Designing a nanobody against a Butyrivibrio sporulation protein

The target is a sporulation protein from Butyrivibrio, or possibly one domain of it: MKEFSPIITIHGNKELYIENFKKIYELRNELVKIMTDESIVNIKGNNLYVEYMNDSDIKIIGNLSEVKLSEV

The starting nanobody, numbered sequentially along its chain: EVQLLESGGGLVQAGDSLRLSCAASGRTVSDFNMGWFRQAPGKEREFVAAINAIGDVPYYADSVKGRFTISRDNAKNTVYLQMNSLKPEDTAIYYCAAASDIYNVRLSRPKAYDYWGQGTQVTVSS

Every structure and binding outcome described here is computed, and none has been measured.

The first mutant swaps S to L at position 108 of the nanobody, in CDR3, where the serine hydrogen bonds to target D55 through both backbone and side chain. Predicted affinity falls, and the starting design remains the template. The mutant cannot be placed on the target with confidence, so its contacts are unknown, but leucine has no hydroxyl to offer an aspartate.

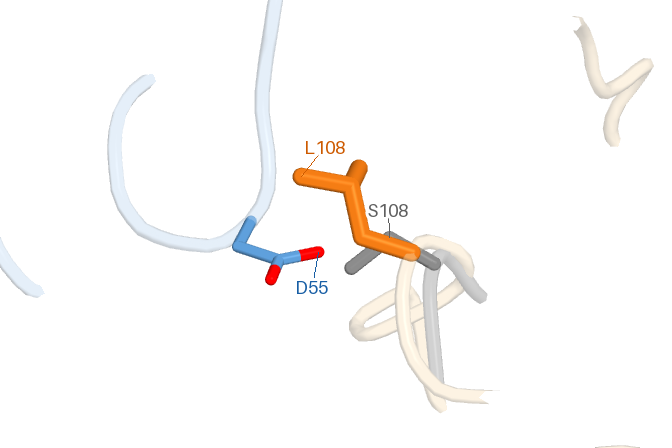
S to L at position 108 beside D55, with the old side chain in gray, the new one in orange and target residues in blue. Here and below, any dashes link polar atoms that lie close in one sampled model; some don't hold up in repeat predictions, and the text doesn't count them.

Nearby in CDR3, R106 lies against target D55 and close to the positive charge of target K22. With R to G at position 106, predicted affinity rises, and this mutant becomes the template. The glycine only grazes D55, and nanobody V105 loses contact with target K23. Removing the repulsion from K22 may help, as may glycine's small size and flexible backbone.

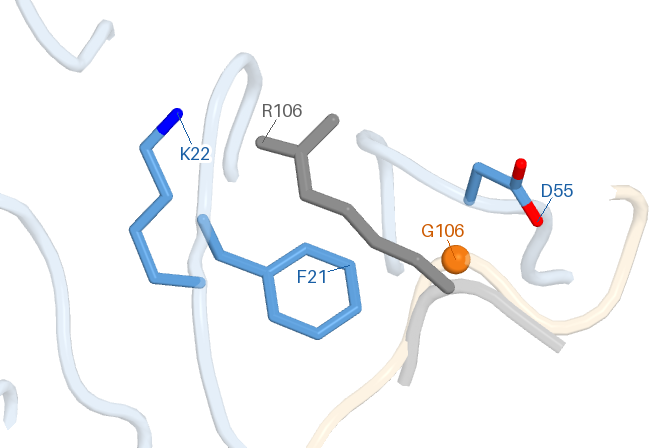
R to G at position 106, with target F21, K22 and D55.

Next comes N to A at position 104, a CDR3 residue that just brushes target K22 and K23. The mutant scores below the template and is set aside. Alanine brushes the same lysines, so the contacts do not explain the drop.

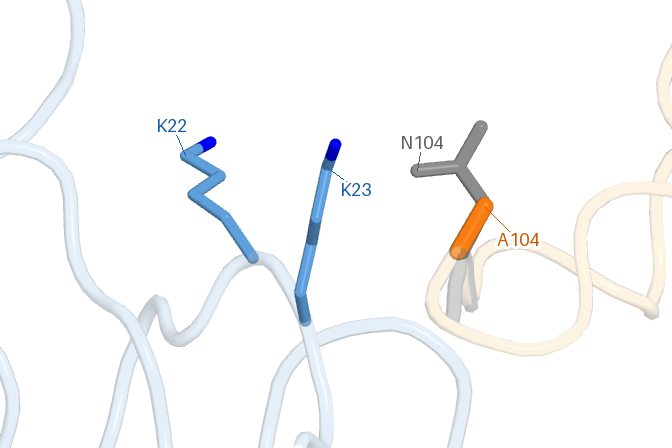
N to A at position 104, with target K22 and K23.

In CDR2, V57 rests on the hydrophobic target residues V50 and M53. Swapping V to L at position 57 gives a lower predicted affinity. Leucine keeps both partners and reaches target L27 too, but nanobody N52 loses its contact with M53. The longer side chain may be unsettling the packing around it.

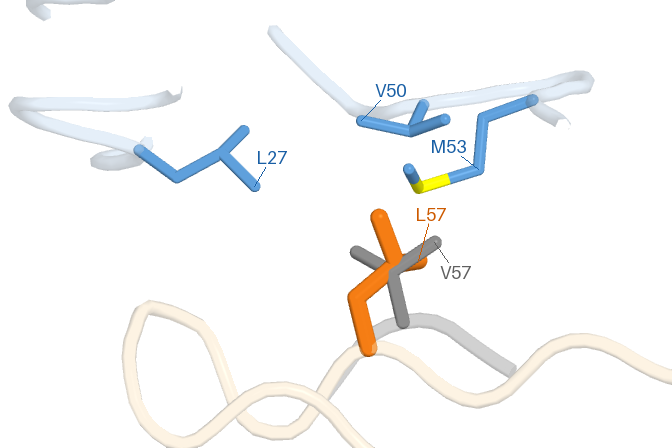
V to L at position 57, with target L27, V50 and M53.

G55, also in the nanobody's CDR2, makes glancing contact with target L27. After a swap of G to P at position 55, predicted affinity falls sharply, and no reliable binding arrangement emerges. Proline restricts the backbone far more than glycine does, so the loop may be unable to keep its shape.

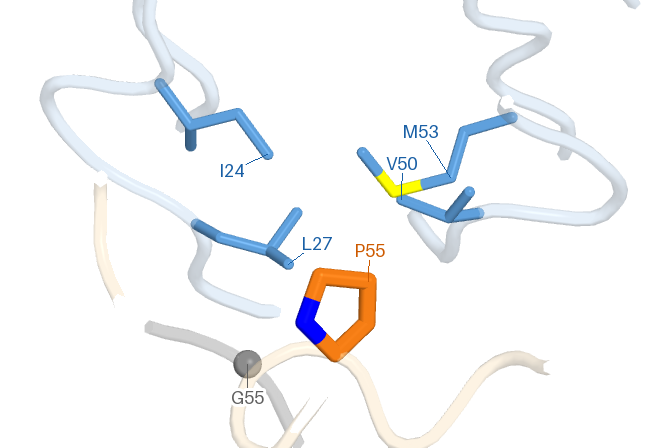
G to P at position 55, with target I24, L27, V50 and M53.

Nanobody Y59, in CDR2, lies along target M53 and N54 and hydrogen bonds to D55. The mutant with Y to N at position 59 scores below the template. Asparagine keeps only N54, although nanobody V105 picks up target K23 and M53. It is probably too short to cover the methionine and reach the aspartate as tyrosine does.

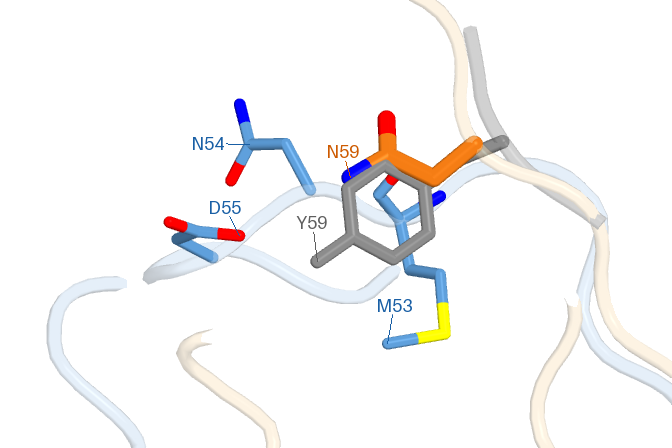
Y to N at position 59, with target M53, N54 and D55.

Another CDR2 residue, N52, sits against target M53. With N to L at position 52, predicted affinity is higher, and the swap joins G106 in the template. Leucine touches the same methionine, while nanobody V105 gains M53 and gives up target K22. A nonpolar side chain is likely a better neighbor for methionine than an amide, which is costly to take out of water.

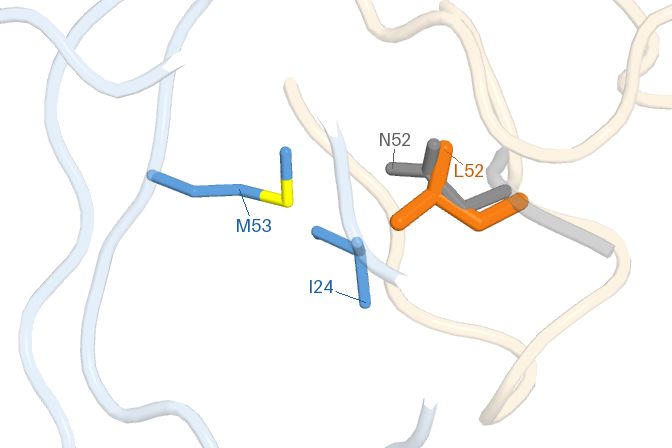
N to L at position 52, with target I24 and M53.

V105 in CDR3 now nestles among target F21, I24 and M53. Swapping V to I at position 105 adds just a methyl group, and predicted affinity falls. Isoleucine keeps F21 and I24 but touches D55 in place of M53. The space may be a close fit for valine, with little room for more.

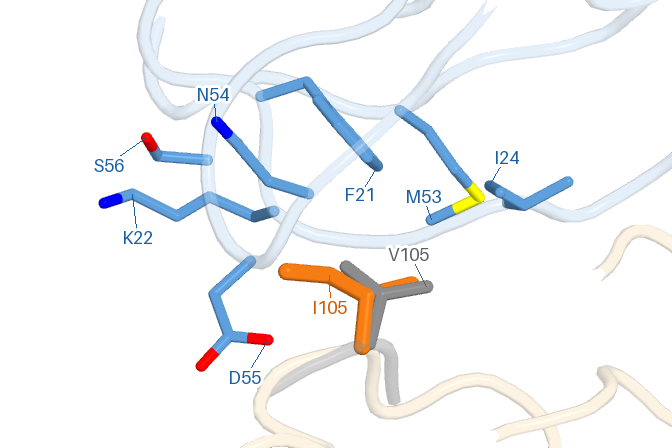
V to I at position 105, with target residues including F21, I24, M53 and D55.

Y103 in CDR3 leans on target K23 and Y25, and its backbone hydrogen bonds to the backbone of I24. For Y to R at position 103, predicted affinity is lower. Arginine preserves all of these contacts, so chemistry is the likelier cause: it puts a positive charge beside K23 and takes an aromatic ring away from Y25.

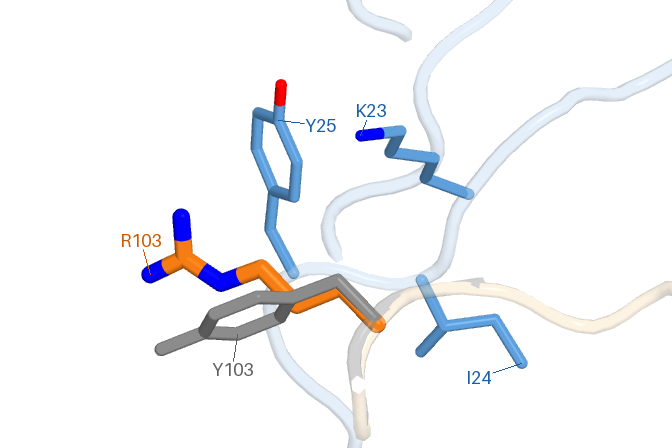
Y to R at position 103, with target K23, I24 and Y25.

Back in CDR2, the next swap is V to Y at position 57, where valine contacts target V50 and M53. This mutant scores far below the template. Tyrosine has the same partners, so the contacts alone give no reason. As with leucine, the side chain may simply be too large for the spot.

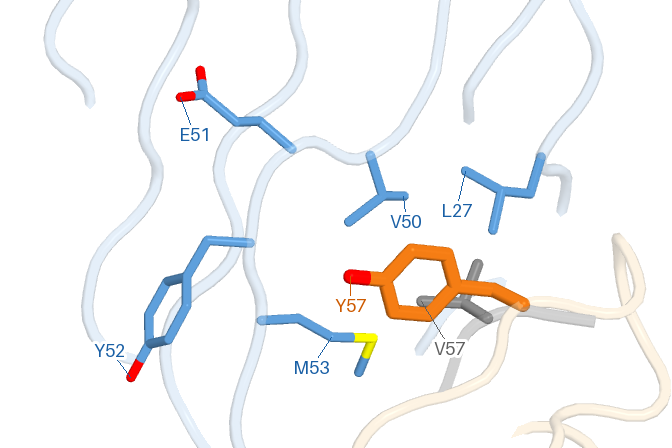
V to Y at position 57, with target residues including L27, V50 and M53.

V to H at position 105 replaces the valine that meets target F21, I24 and M53. Predicted affinity falls. Histidine keeps F21 and now contacts K22 and D55, hydrogen bonding to their backbones, but it loses I24 and M53. The new bonds apparently do not make up for a compact side chain in a hydrophobic patch.

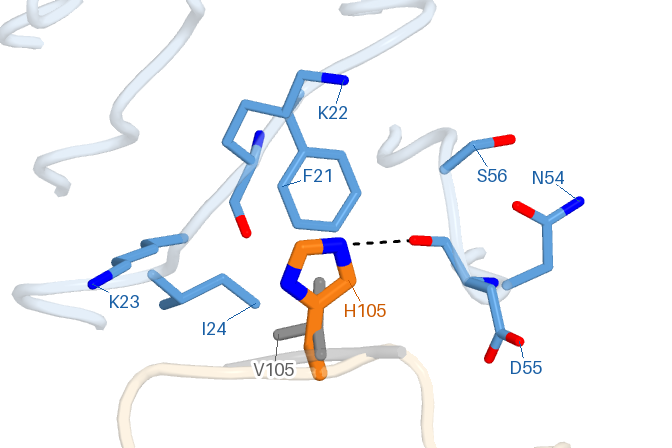
V to H at position 105, with target residues including F21, K22, I24 and D55.

S to L at position 108 returns on the current template, where the serine still hydrogen bonds to target D55. Predicted affinity is much lower. Leucine touches D55 without bonding to it, and the hydrogen bonds from nanobody Y59 and the L107 backbone disappear as well. The serine seems to support a whole network around this aspartate.

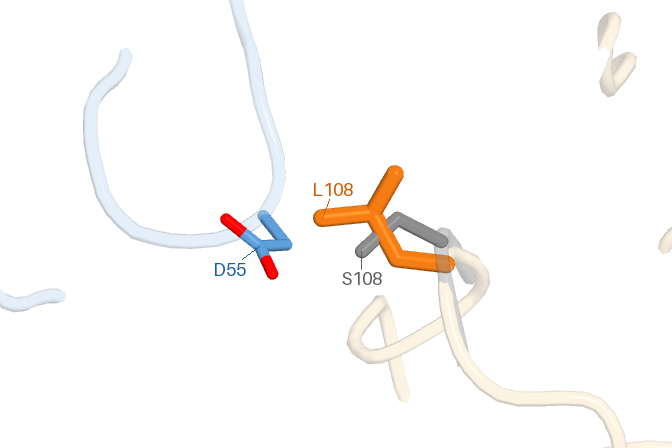
S to L at position 108, with target D55.

Its CDR3 neighbor L107 hydrogen bonds to target D55 through the backbone. With L to K at position 107, predicted affinity falls steeply. That bond survives, though nanobody V105 loses target M53. The contacts say little about so large a drop; perhaps leucine helps shape the loop, or a positive charge is unwelcome near target K22.

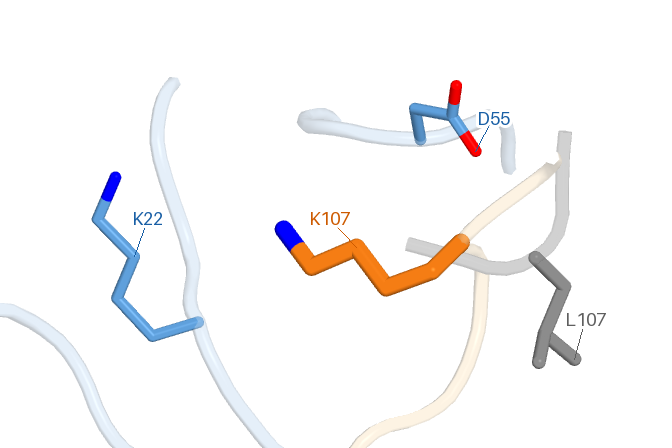
L to K at position 107, with target K22 and D55.

The template's G106 has only a slight contact with target D55. A swap of G to D at position 106 scores far below the template. The binding arrangement is too uncertain to read contacts from, but a negative charge next to D55 could be repelled, and glycine's flexibility is gone.

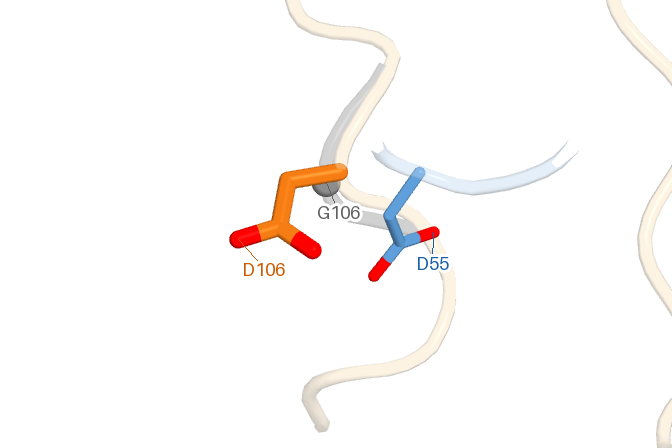
G to D at position 106, with the mutant laid onto the template's pose beside target D55.

G to F at position 106 puts an uncharged ring in place of that same glycine at the edge of target D55. Predicted affinity is far lower. Phenylalanine presses against the aspartate, a poor partner for it. Since glycine does better than positive, negative and aromatic residues here, small size or backbone freedom probably matters beyond charge alone.

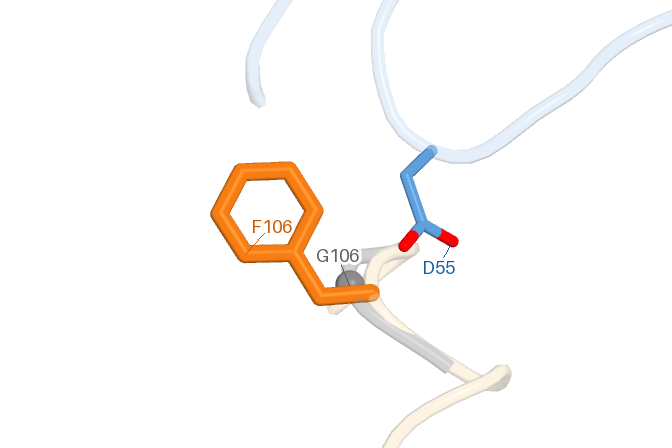
G to F at position 106, with target D55.

At this stage nanobody Y59 touches target M53, N54 and D55, and hydrogen bonds to the aspartate. Swapping Y to R at position 59 makes predicted affinity fall. Arginine keeps N54 and forms a salt bridge with D55, but leaves M53. The charge pair appears to be worth less than a ring that can also cover the methionine.

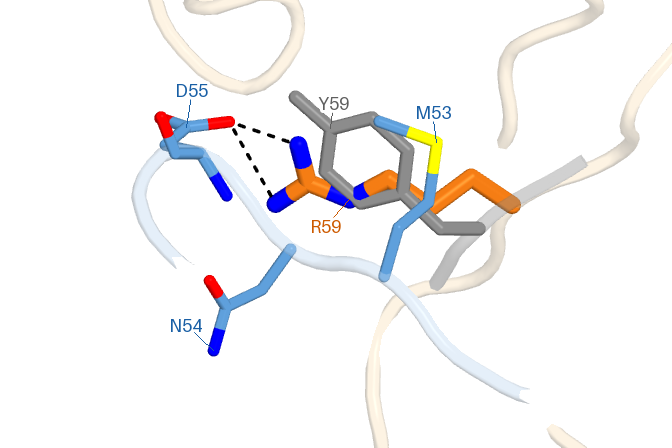
Y to R at position 59, with target M53, N54 and D55.

N to A at position 104 is tried again, now with L52 present and the asparagine just grazing target K22. The mutant scores above the template and replaces it. Alanine lightly touches K22 and K23, nanobody I54 gains target Y25, and nanobody V105 trades M53 for D55. The benefit may come indirectly, through how the loops settle. This swap lowered predicted affinity before L52 arrived, so its effect seems to depend on the rest of the design.

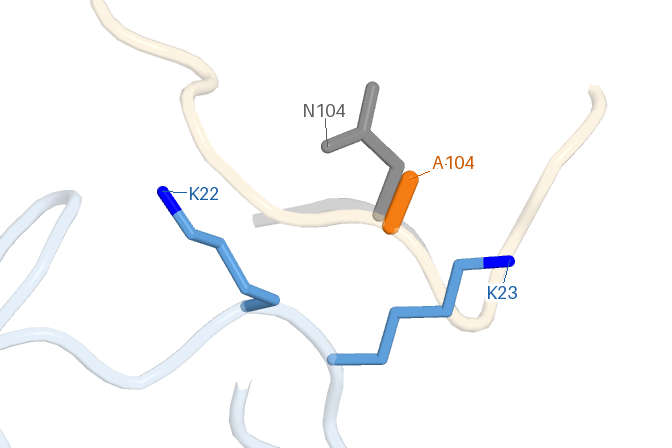
N to A at position 104, with target K22 and K23.

In the new template, Y59 still contacts target M53 and N54 and hydrogen bonds to D55. With Y to M at position 59, predicted affinity falls a long way. Methionine keeps M53 and N54 but cannot make the hydrogen bond, and nanobody V105 loses D55 too. Taken with asparagine and arginine, this suggests the position needs hydrophobic packing and a polar tip together.

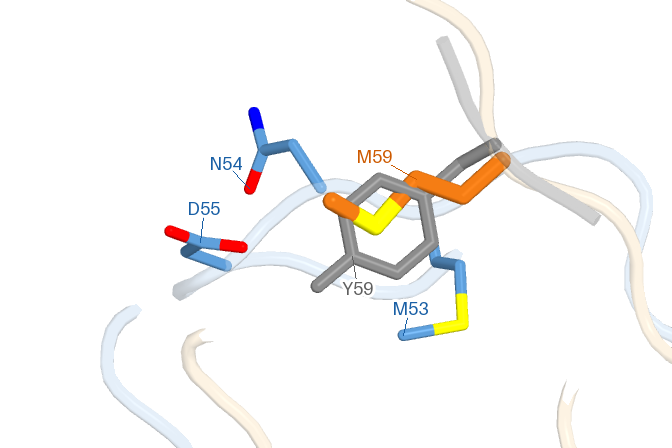
Y to M at position 59, with target M53, N54 and D55.

V to L at position 57 also gets another try, with the valine still against target V50 and M53. Predicted affinity is much lower than the template's. Leucine again adds target L27, while nanobody L52 loses M53 and nanobody V105 loses D55. On both templates the longer side chain costs position 52 its contact, which points to crowding.

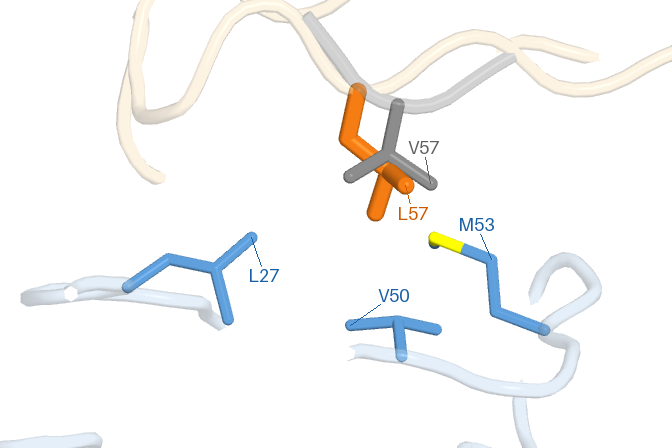
V to L at position 57, with target L27, V50 and M53.

The best design carries R to G at position 106, N to L at position 52 and N to A at position 104. Its predicted affinity is far higher than the starting design's, and its interface is modelled with confidence. Its sequence is: EVQLLESGGGLVQAGDSLRLSCAASGRTVSDFNMGWFRQAPGKEREFVAAILAIGDVPYYADSVKGRFTISRDNAKNTVYLQMNSLKPEDTAIYYCAAASDIYAVGLSRPKAYDYWGQGTQVTVSS

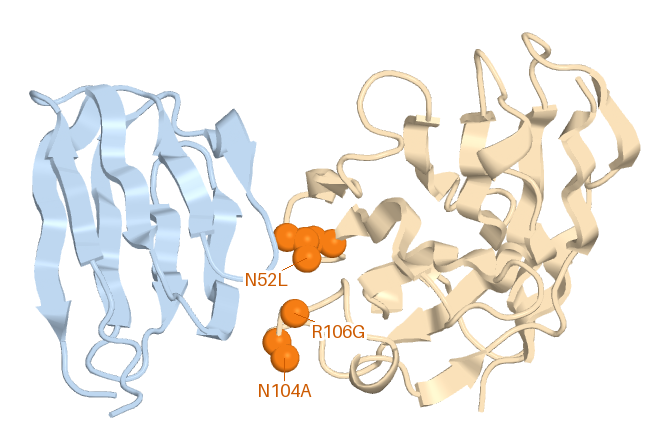
The whole final complex, with the target in pale blue, the nanobody in pale orange and the side chains that differ from the start as orange spheres.

The predictions favor a binder that surrounds target D55 with hydrogen bonds, from a serine at 108, the backbone at 107 and 108, and a tyrosine at 59 whose ring also covers target M53 and N54. On the target's hydrophobic surface they favor closely fitted nonpolar side chains: L52 against M53, V57 against V50 and M53, and V105 against F21 and I24. Nanobody Y103 lies on target Y25 and bonds to the I24 backbone, and I54 spans target I24 to L27, though it was never swapped. Glycine is preferred at nanobody positions 55 and 106, leucine at 107, and alanine at 104 only once L52 is present.

The predictions argue against extra bulk at 57, 105 and 106, proline at 55, positive charge at 103, 106 or 107 near the target's lysines, negative charge at 106, and any swap that gives up the hydrogen bonding to target D55.